Client: Which surface does this minibinder cover on its target, a BLUF domain-containing protein from Sphingomonas glacialis?

Target: MALRRFIGNIPPMIHSLLYVSTQAFTPADADATIARIVTGSRRRNVRFGVTGALIATARRFAQVIEGPSDSIATLFASIRFDPSHRDVTVLLADTISERRFGEWSLAYHGLAPYLEHVVAPMVASRTVTERDGHRLISVMRYLAAEPIWASTVHTTAES

Starting design: MKETIKSLKEEAEGLRSTAAIFKRLGINDPALLNEQREKADVAIDYVVDLLDEPEGFNPEDVKQLKKLLPAFIKVWDAFS

Predicted complex (target, then binder):
């Protein structure tokens, strides 16, 4: 089955890109700014055939996007020029055989110090080991897939 | 396999209880806090490893593993 799928009807290659960045807005503006980014990204990414996840920590972004090569290139050019963040650093760029995400979503938004602790050094060093980059993608995948994270986006209000 | 889930749940509960004790007693020694965060880090890594290679887990066990990930992250945060 899998061999025939690759030989007889080979799907387009899926490109994957992981980047991190520093938010360029104040904490007071964060909720409104992130809501606007998510709303715009959801519509755009469906149109481009792009799946993935965004994490918004207290001061950082991390995002993985997956899709057709031209879509990823066009989308990332727009991301790099977005004034909502700075120090945009691509940590991993590769091709994959299967999508890891069913859609594009905000996997996490909040003040969780753990995620800030993970992401902040990657922005500062502008590099990550392949293992640590893939670990971050796995965390993003499982946070995006679990419905309980919808309530953790509001964790500061509930703790 | 069910023993693994049980052990992870007990670890999460133990860390949560320790965080409550630290808060109640006003414990803020950086080394003690970091020791607890490292335990949560190890657990987070282990849960992610299991989710990436879920051999031997039925769908309900996978669902429980997925709930444990945010639980350990929350515990890590409690020691920050």
């Amino acid at each position: 089955m899998a061999l025939r799928r690759f030989i007889g009807n080979i799907p387009p290659m899926i490109h994957s890109l992981l980047y991190v960045s520093t938010q360029a807005f104040t904490p007071a503006d964060a909720d409104a700014t992130i809501a606007r980014i998510v709303t715009g990204s959801r519509r755009r990414n469906v149109r481009f055939g792009v799946t993935g996840a965004l994490i918004a920590t207290a001061r950082r972004f991390a995002q993985v996007i997956e899709g057709p090569s031209d879509s990823i290139a066009t989308l990332f050019a727009s991301i790099r020029f977005d004034p909502s963040h700075r120090d945009v650093t691509v940590l991993l760029a590769d091709t994959i055989s299967e999508r890891r995400f069913g859609e594009w979503s905000l996997a996490y938004h909040g003040l969780a110090p753990y995620l800030e602790h993970v992401v902040a050094p990657m922005v500062a060093s502008r590099t990550v080991t392949e293992r640590d980059g893939h670990r971050l993608i796995s965390v993003m995948r499982y946070l995006a897939a679990e419905p309980i994270w919808a309530s953790t986006v509001h964790t500061t209000a509930e703790s | 396999m069910k023993e693994t889930i049980k052990s992870l749940k007990e670890e999460a509960e133990g860390l949560r209880s320790t965080a409550a004790i630290f808060k109640r007693l006003g414990i803020n020694d950086p080394a003690l806090l970091n020791e607890q965060r490292e335990k949560a880090d190890v657990a987070i890594d282990y849960v992610v490893d299991l989710l990436d290679e879920p051999e031997g887990f039925n769908p309900e066990d996978v669902k429980q593993l997925k709930k444990l990930l945010p639980a350990f992250i929350k515990v890590w945060d409690a020691f920050s």

Consultant: A mostly helical patch, with Pro113, Tyr114, Tyr142 and Leu143 offering nonpolar surface and Arg135 and Glu146 offering charge. The binder's second and third helices lie against it. Residues numbered above 100 are the target's; those up to 80 are the binder's. All structures and outcomes here are computed, not measured, with each effect coming from a comparison of predicted interfaces.

Client: What about leucine in place of Asp41, arginine in place of Lys63, serine in place of Asp77 and glycine in place of Ser80? Asp77 hydrogen-bonds to Tyr114's backbone, Ser80 touches Pro113, and the others contribute little contact.

Consultant: The variant ranks far worse and has no reliable pose. Losing the Asp77 bond is one possible cause. The starting sequence remains the working design.

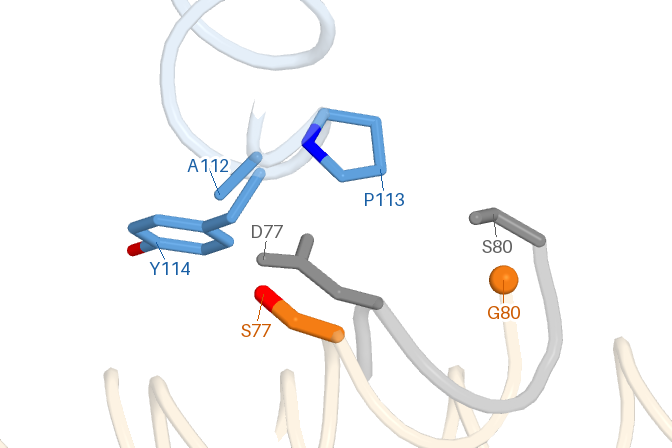
Serine in place of Asp77 and glycine in place of Ser80, near Pro113 and Tyr114, with old side chains gray, new ones orange and target residues blue. Here and below, any dashes link polar atoms that lie close in one sampled model; some don't hold up in repeat predictions, and the text doesn't count them.

Client: And alanine in place of Asp41, methionine in place of Lys66 and glycine in place of Pro70? Asp41 grazes Tyr114, Lys66 touches Glu146, and Pro70 meets Trp149.

Consultant: The modelled interaction gets much weaker. The binder cannot be placed with confidence, so the cause is unclear.

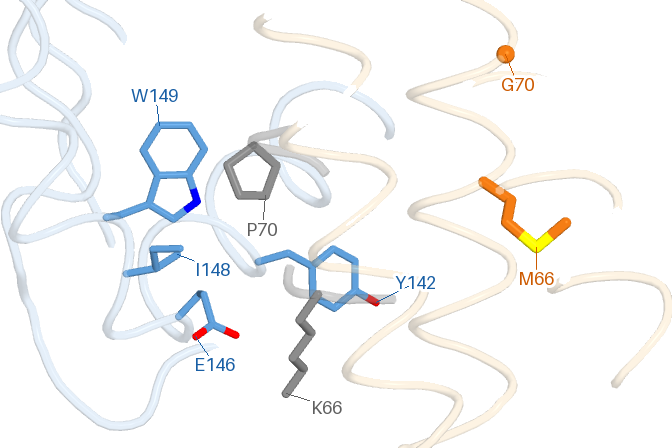
Methionine in place of Lys66 and glycine in place of Pro70, overlaid on the earlier pose near Glu146 and Trp149.

Client: What of lysine in place of Asp41, phenylalanine in place of Leu69 and arginine in place of Pro70? Leu69, on the third helix, rests against Tyr142.

Consultant: This ranks better and becomes the working design. Phe69 reaches Val139, Tyr142 and Leu143, while Arg70 lies against Trp149 and forms a salt bridge with Glu146. Lys41 makes no lasting contact. Fuller nonpolar packing and the charge pair may both help.

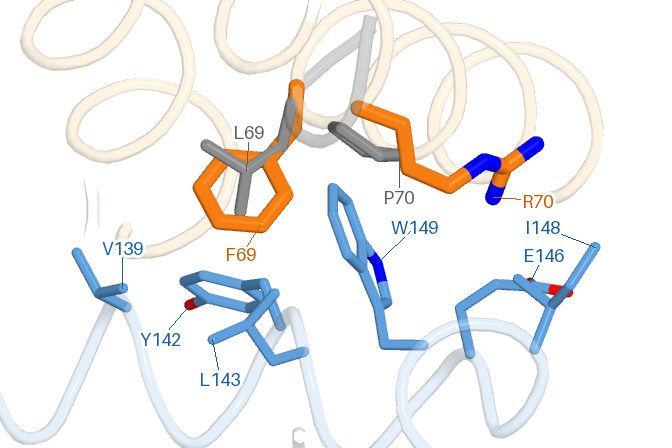
Phenylalanine in place of Leu69 and arginine in place of Pro70, with Val139, Tyr142, Leu143, Glu146 and Trp149.

Client: Suppose we put glutamate in place of Val48, tryptophan in place of Leu51, isoleucine in place of Phe69 and phenylalanine in place of Asp77? The first three currently touch Tyr142.

Consultant: That is predicted to be strongly deleterious, with no dependable pose. Adding charge and reshaping the side chains around Tyr142 may spoil the fit.

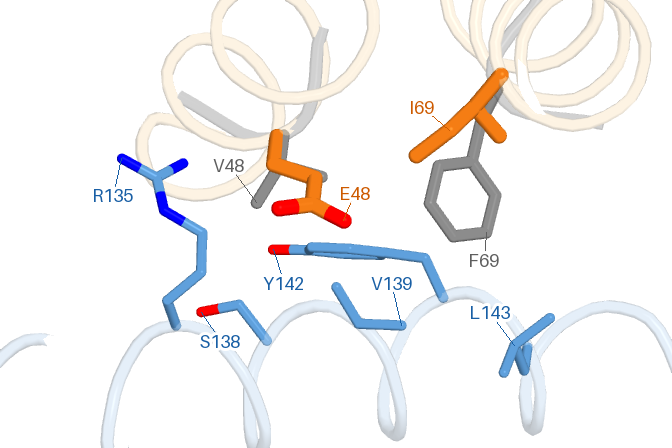
Isoleucine in place of Phe69 and glutamate in place of Val48, overlaid on the earlier pose near Val139 and Tyr142.

Client: At those same positions, how about alanine in place of Val48, isoleucine in place of Leu51, methionine in place of Phe69 and asparagine in place of Asp77?

Consultant: It ranks far worse, and its placement is uncertain. Simply staying nonpolar around Tyr142 may be insufficient, though the Asp77 substitution could also be responsible.

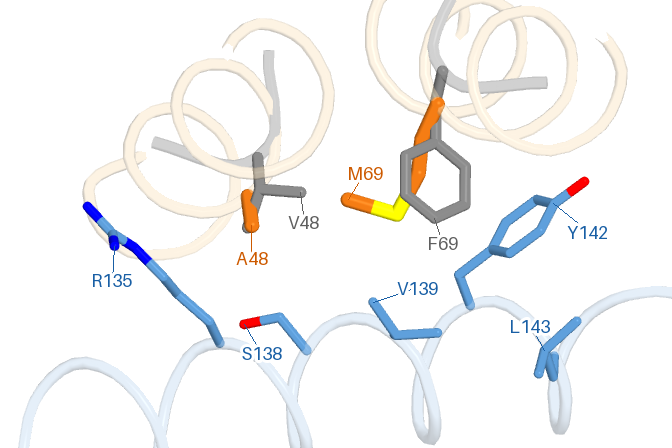
Methionine in place of Phe69 and alanine in place of Val48, near Arg135, Val139 and Tyr142.

Client: What about serine in place of Asn58, tyrosine in place of Lys66 and alanine in place of Ser80? Asn58 sits in a loop off the interface, Lys66 now touches Ala145, and Ser80 meets Pro113.

Consultant: The modelled interaction gets stronger, and all three are kept. Tyr66 touches both Ala145 and Tyr142, Ala80 stays on Pro113, and Ser58 remains uninvolved. The added aromatic packing plausibly helps, even though Ile73 loses contact with Trp149.

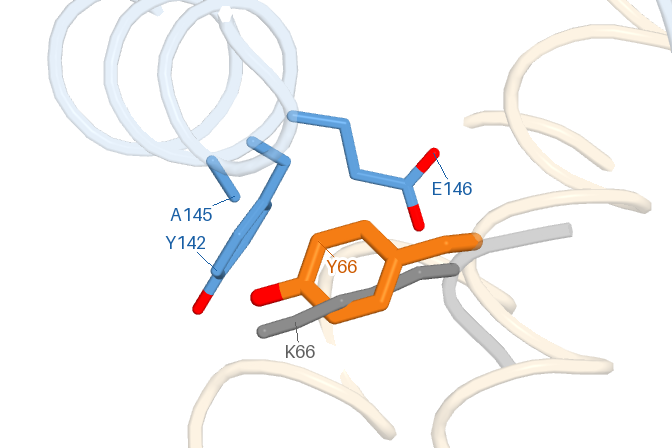
Tyrosine in place of Lys66, beside Tyr142, Ala145 and Glu146.

Client: And valine in place of Leu51, tryptophan in place of Arg70 and glycine in place of Asp77? Leu51's backbone hydrogen-bonds to Tyr142, and Arg70 pairs with Glu146.

Consultant: This ranks far below the working design. The binder shifts, with Trp70 against Tyr108 and Leu143. The Glu146 salt bridge and hydrogen bonds to Tyr114 and Tyr142 disappear, probably outweighing the new packing.

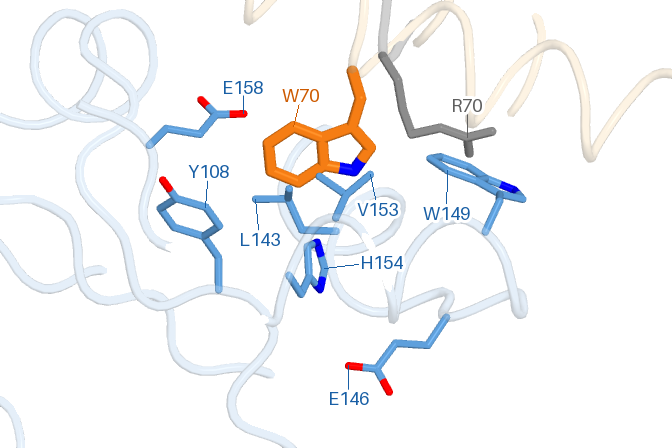
Tryptophan in place of Arg70, with Tyr108, Leu143, Glu146 and Trp149.

Client: Consider valine in place of Ile44, histidine in place of Val48, asparagine in place of Asp49 and isoleucine in place of Ala71. Ile44 touches Tyr114, Val48 touches Tyr142, Asp49 pairs with Arg135, and Ala71 has no partner.

Consultant: The predicted interaction is much weaker. Val44 keeps Tyr114, but His48 meets Arg135, Ser138 and Tyr142 in a shifted pose. Asn49 only hydrogen-bonds to Arg135, and Asp52 leaves Ser138 to pair with that arginine. Histidine's bulk may displace the second helix.

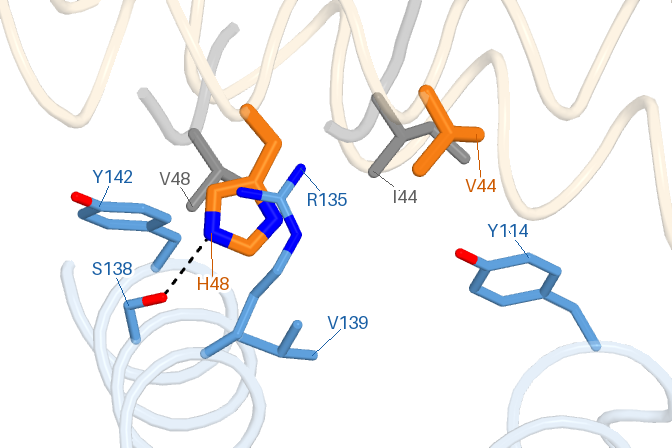
Histidine in place of Val48 and valine in place of Ile44, with Tyr114, Arg135, Ser138 and Tyr142.

Client: What of glutamine in place of Arg16, lysine in place of Ser17, glutamate in place of Lys41 and asparagine in place of Asp45? Only Asp45 engages the target, including a salt bridge to Arg135.

Consultant: The set is predicted to be beneficial and joins the working design. Glu41 lies against Tyr114 and hydrogen-bonds to His117, a plausible source of the gain. Asn45 gives up the salt bridge but retains packing and a backbone hydrogen bond with Arg135. The first-helix substitutions make no contact.

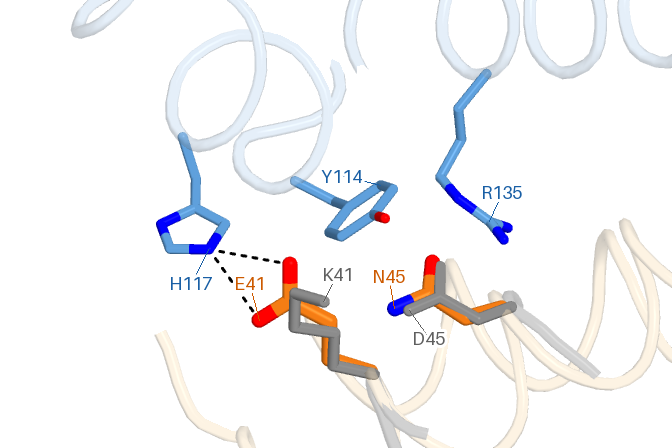
Asparagine in place of Asp45 and glutamate in place of Lys41, with Tyr114, His117 and Arg135.

Client: How about lysine in place of Leu25, alanine in place of Leu32, isoleucine in place of Val62 and alanine in place of Lys67? None consistently touches the target.

Consultant: The variant ranks better, so these carry forward. The new residues also stay off the target, and contacts don't explain the gain.

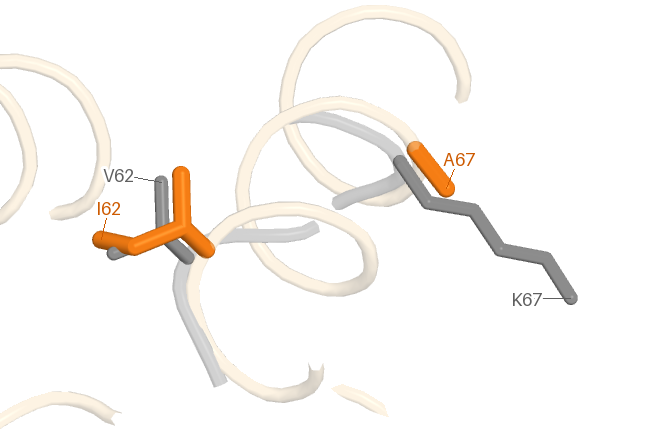
Alanine in place of Lys67 and isoleucine in place of Val62, with no target residue near enough to draw.

Client: And alanine in place of Val48, glutamine in place of Tyr66, tyrosine in place of Phe69 and proline in place of Arg70? The first three surround Tyr142; Arg70 meets Glu146 and Trp149.

Consultant: The modelled interaction weakens sharply. The binder shifts, Tyr69 retains only Val139, Pro70 moves to Tyr142, and Leu51 loses that ring. The missing salt bridge and thinner packing probably both matter.

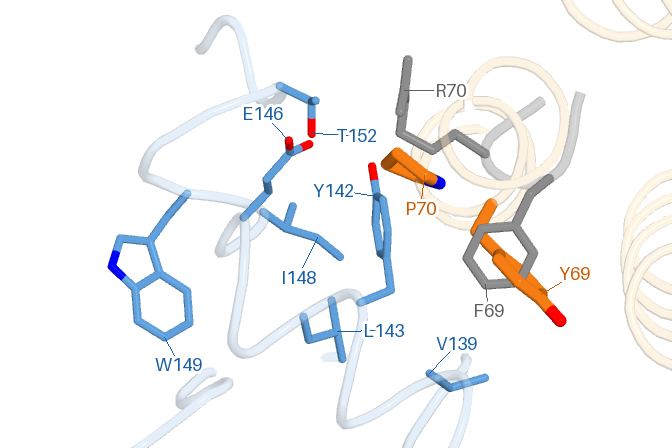
Tyrosine in place of Phe69 and proline in place of Arg70, near Val139, Tyr142 and Glu146.

Client: What about tryptophan in place of Glu41, isoleucine in place of Leu51, alanine in place of Trp76 and valine in place of Asp77? Trp76 covers Pro113, Tyr114 and His117, the patch Glu41 and Asp77 also hold.

Consultant: It ranks far worse and adopts a different pose. Trp41 meets Val118, Met122, Arg135 and Val139, Val77 meets Val118, and Ala76 has no partner. Stripping the contacts around Tyr114 likely lets the binder settle differently.

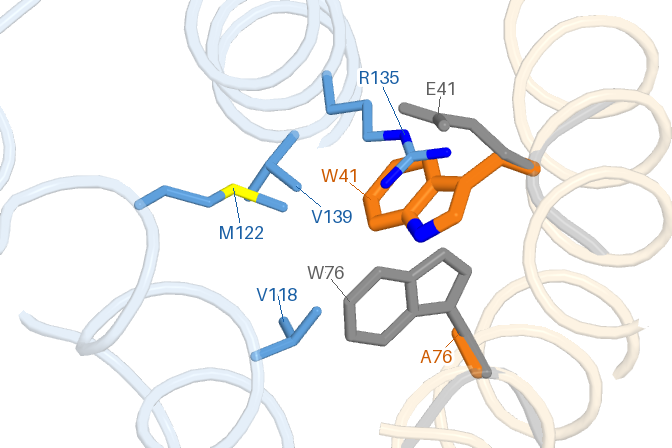
Tryptophan in place of Glu41 and alanine in place of Trp76, with the old binder overlaid on the new pose near Val118, Met122, Arg135 and Val139.

Client: Suppose it is isoleucine in place of Leu51, glutamate in place of Tyr66 and serine in place of Asp77? The first two touch Tyr142, and Asp77 bonds to Tyr114.

Consultant: The prediction is strongly deleterious. In a shifted pose, Glu66 leaves the target, while Ile51 and Ser77 keep their packing without the hydrogen bonds. Serine may be too short to reach Tyr114's backbone.

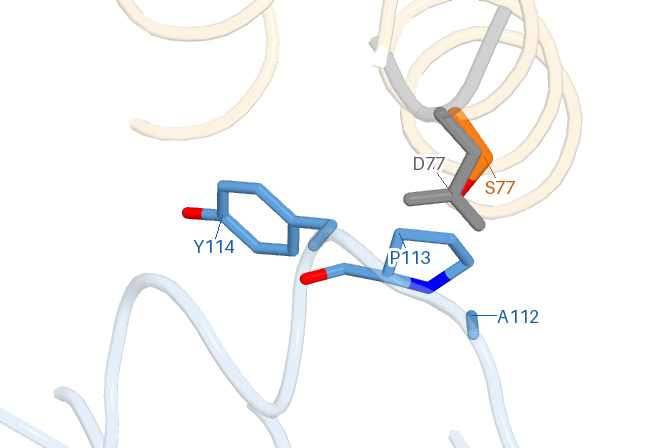
Serine in place of Asp77, beside Ala112, Pro113 and Tyr114.

Client: What of asparagine in place of Glu41, histidine in place of Tyr66 and leucine in place of Asp77? Their present partners include His117, Ala145 and Tyr114, respectively.

Consultant: That ranks much worse. Asn41 only brushes Tyr114 and His117, His66 keeps Tyr142 but loses Ala145, and Leu77 touches only Pro113. Losing the hydrogen bonds to His117 and Tyr114 is a likely cost.

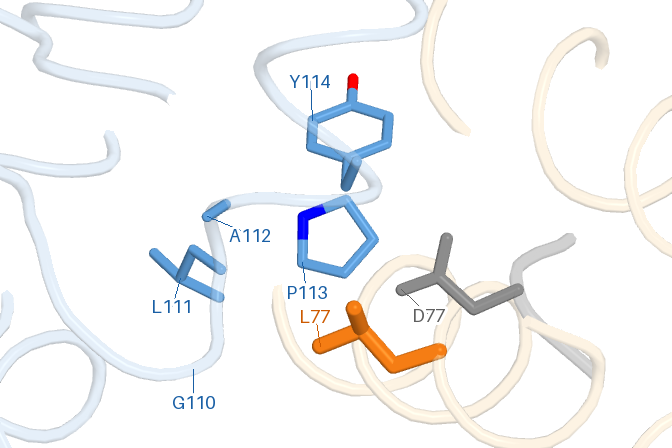
Leucine in place of Asp77, near Ala112, Pro113 and Tyr114.

Client: And asparagine in place of Glu41, glutamate in place of Asp49, lysine in place of Asp52 and phenylalanine in place of Tyr66? Asp49 pairs with Arg135; Asp52 hydrogen-bonds to Ser138 and Tyr142.

Consultant: The modelled interaction gets far weaker, leaving no trustworthy pose. Lysine cannot accept hydrogen bonds as aspartate does and might repel Arg135, but its effect isn't isolated.

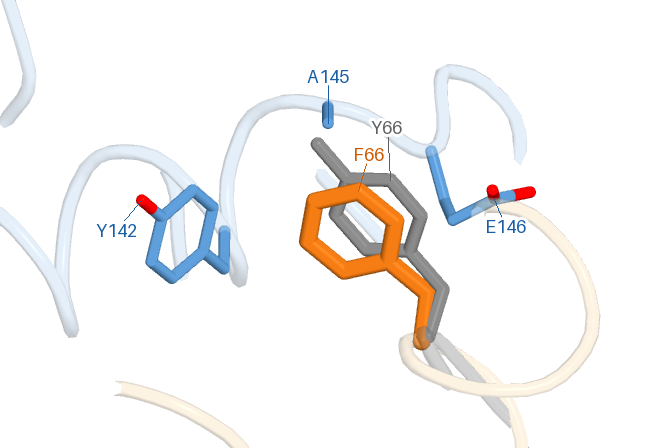
Phenylalanine in place of Tyr66, overlaid on the earlier pose near Tyr142 and Ala145.

Client: How about alanine in place of Leu51, serine in place of Tyr66 and serine in place of Ala80? The first two lie against Tyr142, and Ala80 against Pro113.

Consultant: The variant ranks far worse. Ser66 gains a hydrogen bond to Tyr142's backbone, but the binder slides, losing the backbone bonds from positions 45, 51 and 52, and Ser80 scarcely reaches Pro113. Smaller side chains may brace Tyr142 poorly.

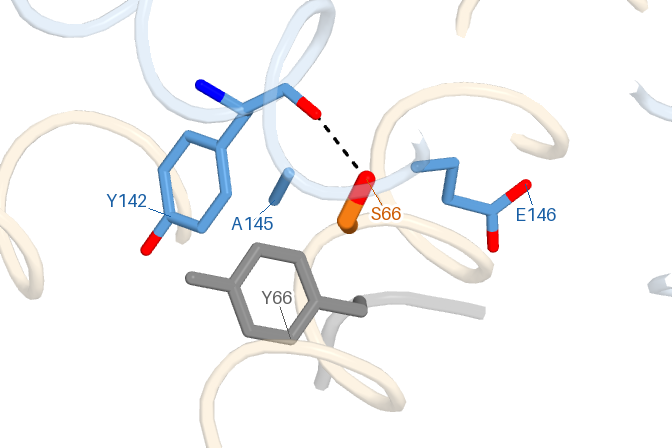
Serine in place of Tyr66, beside Tyr142, Ala145 and Glu146.

Client: What about lysine in place of Glu41, valine in place of Leu51 and proline in place of Arg70? These now bond to His117, Tyr142 and Glu146, respectively.

Consultant: Together they are predicted to be highly deleterious, and no pose is convincing. Lys41 and Pro70 both occur in earlier working designs, so the loss may combine undone gains with a poor fit for valine.

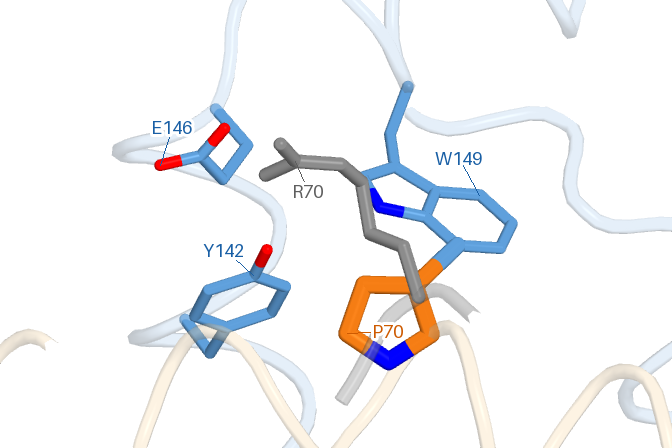
Proline in place of Arg70, near Tyr142, Glu146 and Trp149.

Client: Which design ranks best overall?

Consultant: The working design, which ranks far above the start: MKETIKSLKEEAEGLQKTAAIFKRKGINDPAALNEQREKAEVAINYVVDLLDEPEGFSPEDIKQLYALFRAFIKVWDAFA

Its interface gains Glu41, Asn45, Tyr66, Phe69, Arg70 and Ala80. Elsewhere it carries Gln16, Lys17, Lys25, Ala32, Ser58, Ile62 and Ala67.

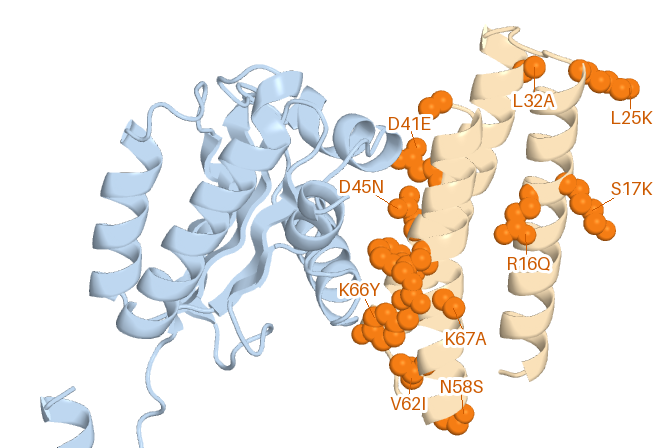
The final complex, with the target pale blue, the binder pale orange and side chains that differ from the start as orange spheres.

Client: So what does this target want from a binder?

Consultant: Substitutions always come in groups here, so individual roles are inferred. The predictions favor enclosing the target's Tyr142 with aliphatic Val48 and Leu51, aromatic Tyr66 and Phe69, and hydrogen-bonding Asp52. Around the target's Tyr114, they favor nonpolar Ile44, Ile73 and Trp76, with Glu41 reaching His117 and Asp77 bonding to the backbone. Complementary charges complete the interface: Asp49 for Arg135 and Arg70 for Glu146, while neutral asparagine suffices at 45.

They disfavor shrinking the side chains around Tyr142, putting bulk or charge at 48, and giving up Arg70. Above all, they favor keeping Leu51 and Asp77, since every variant replacing either ranks far worse.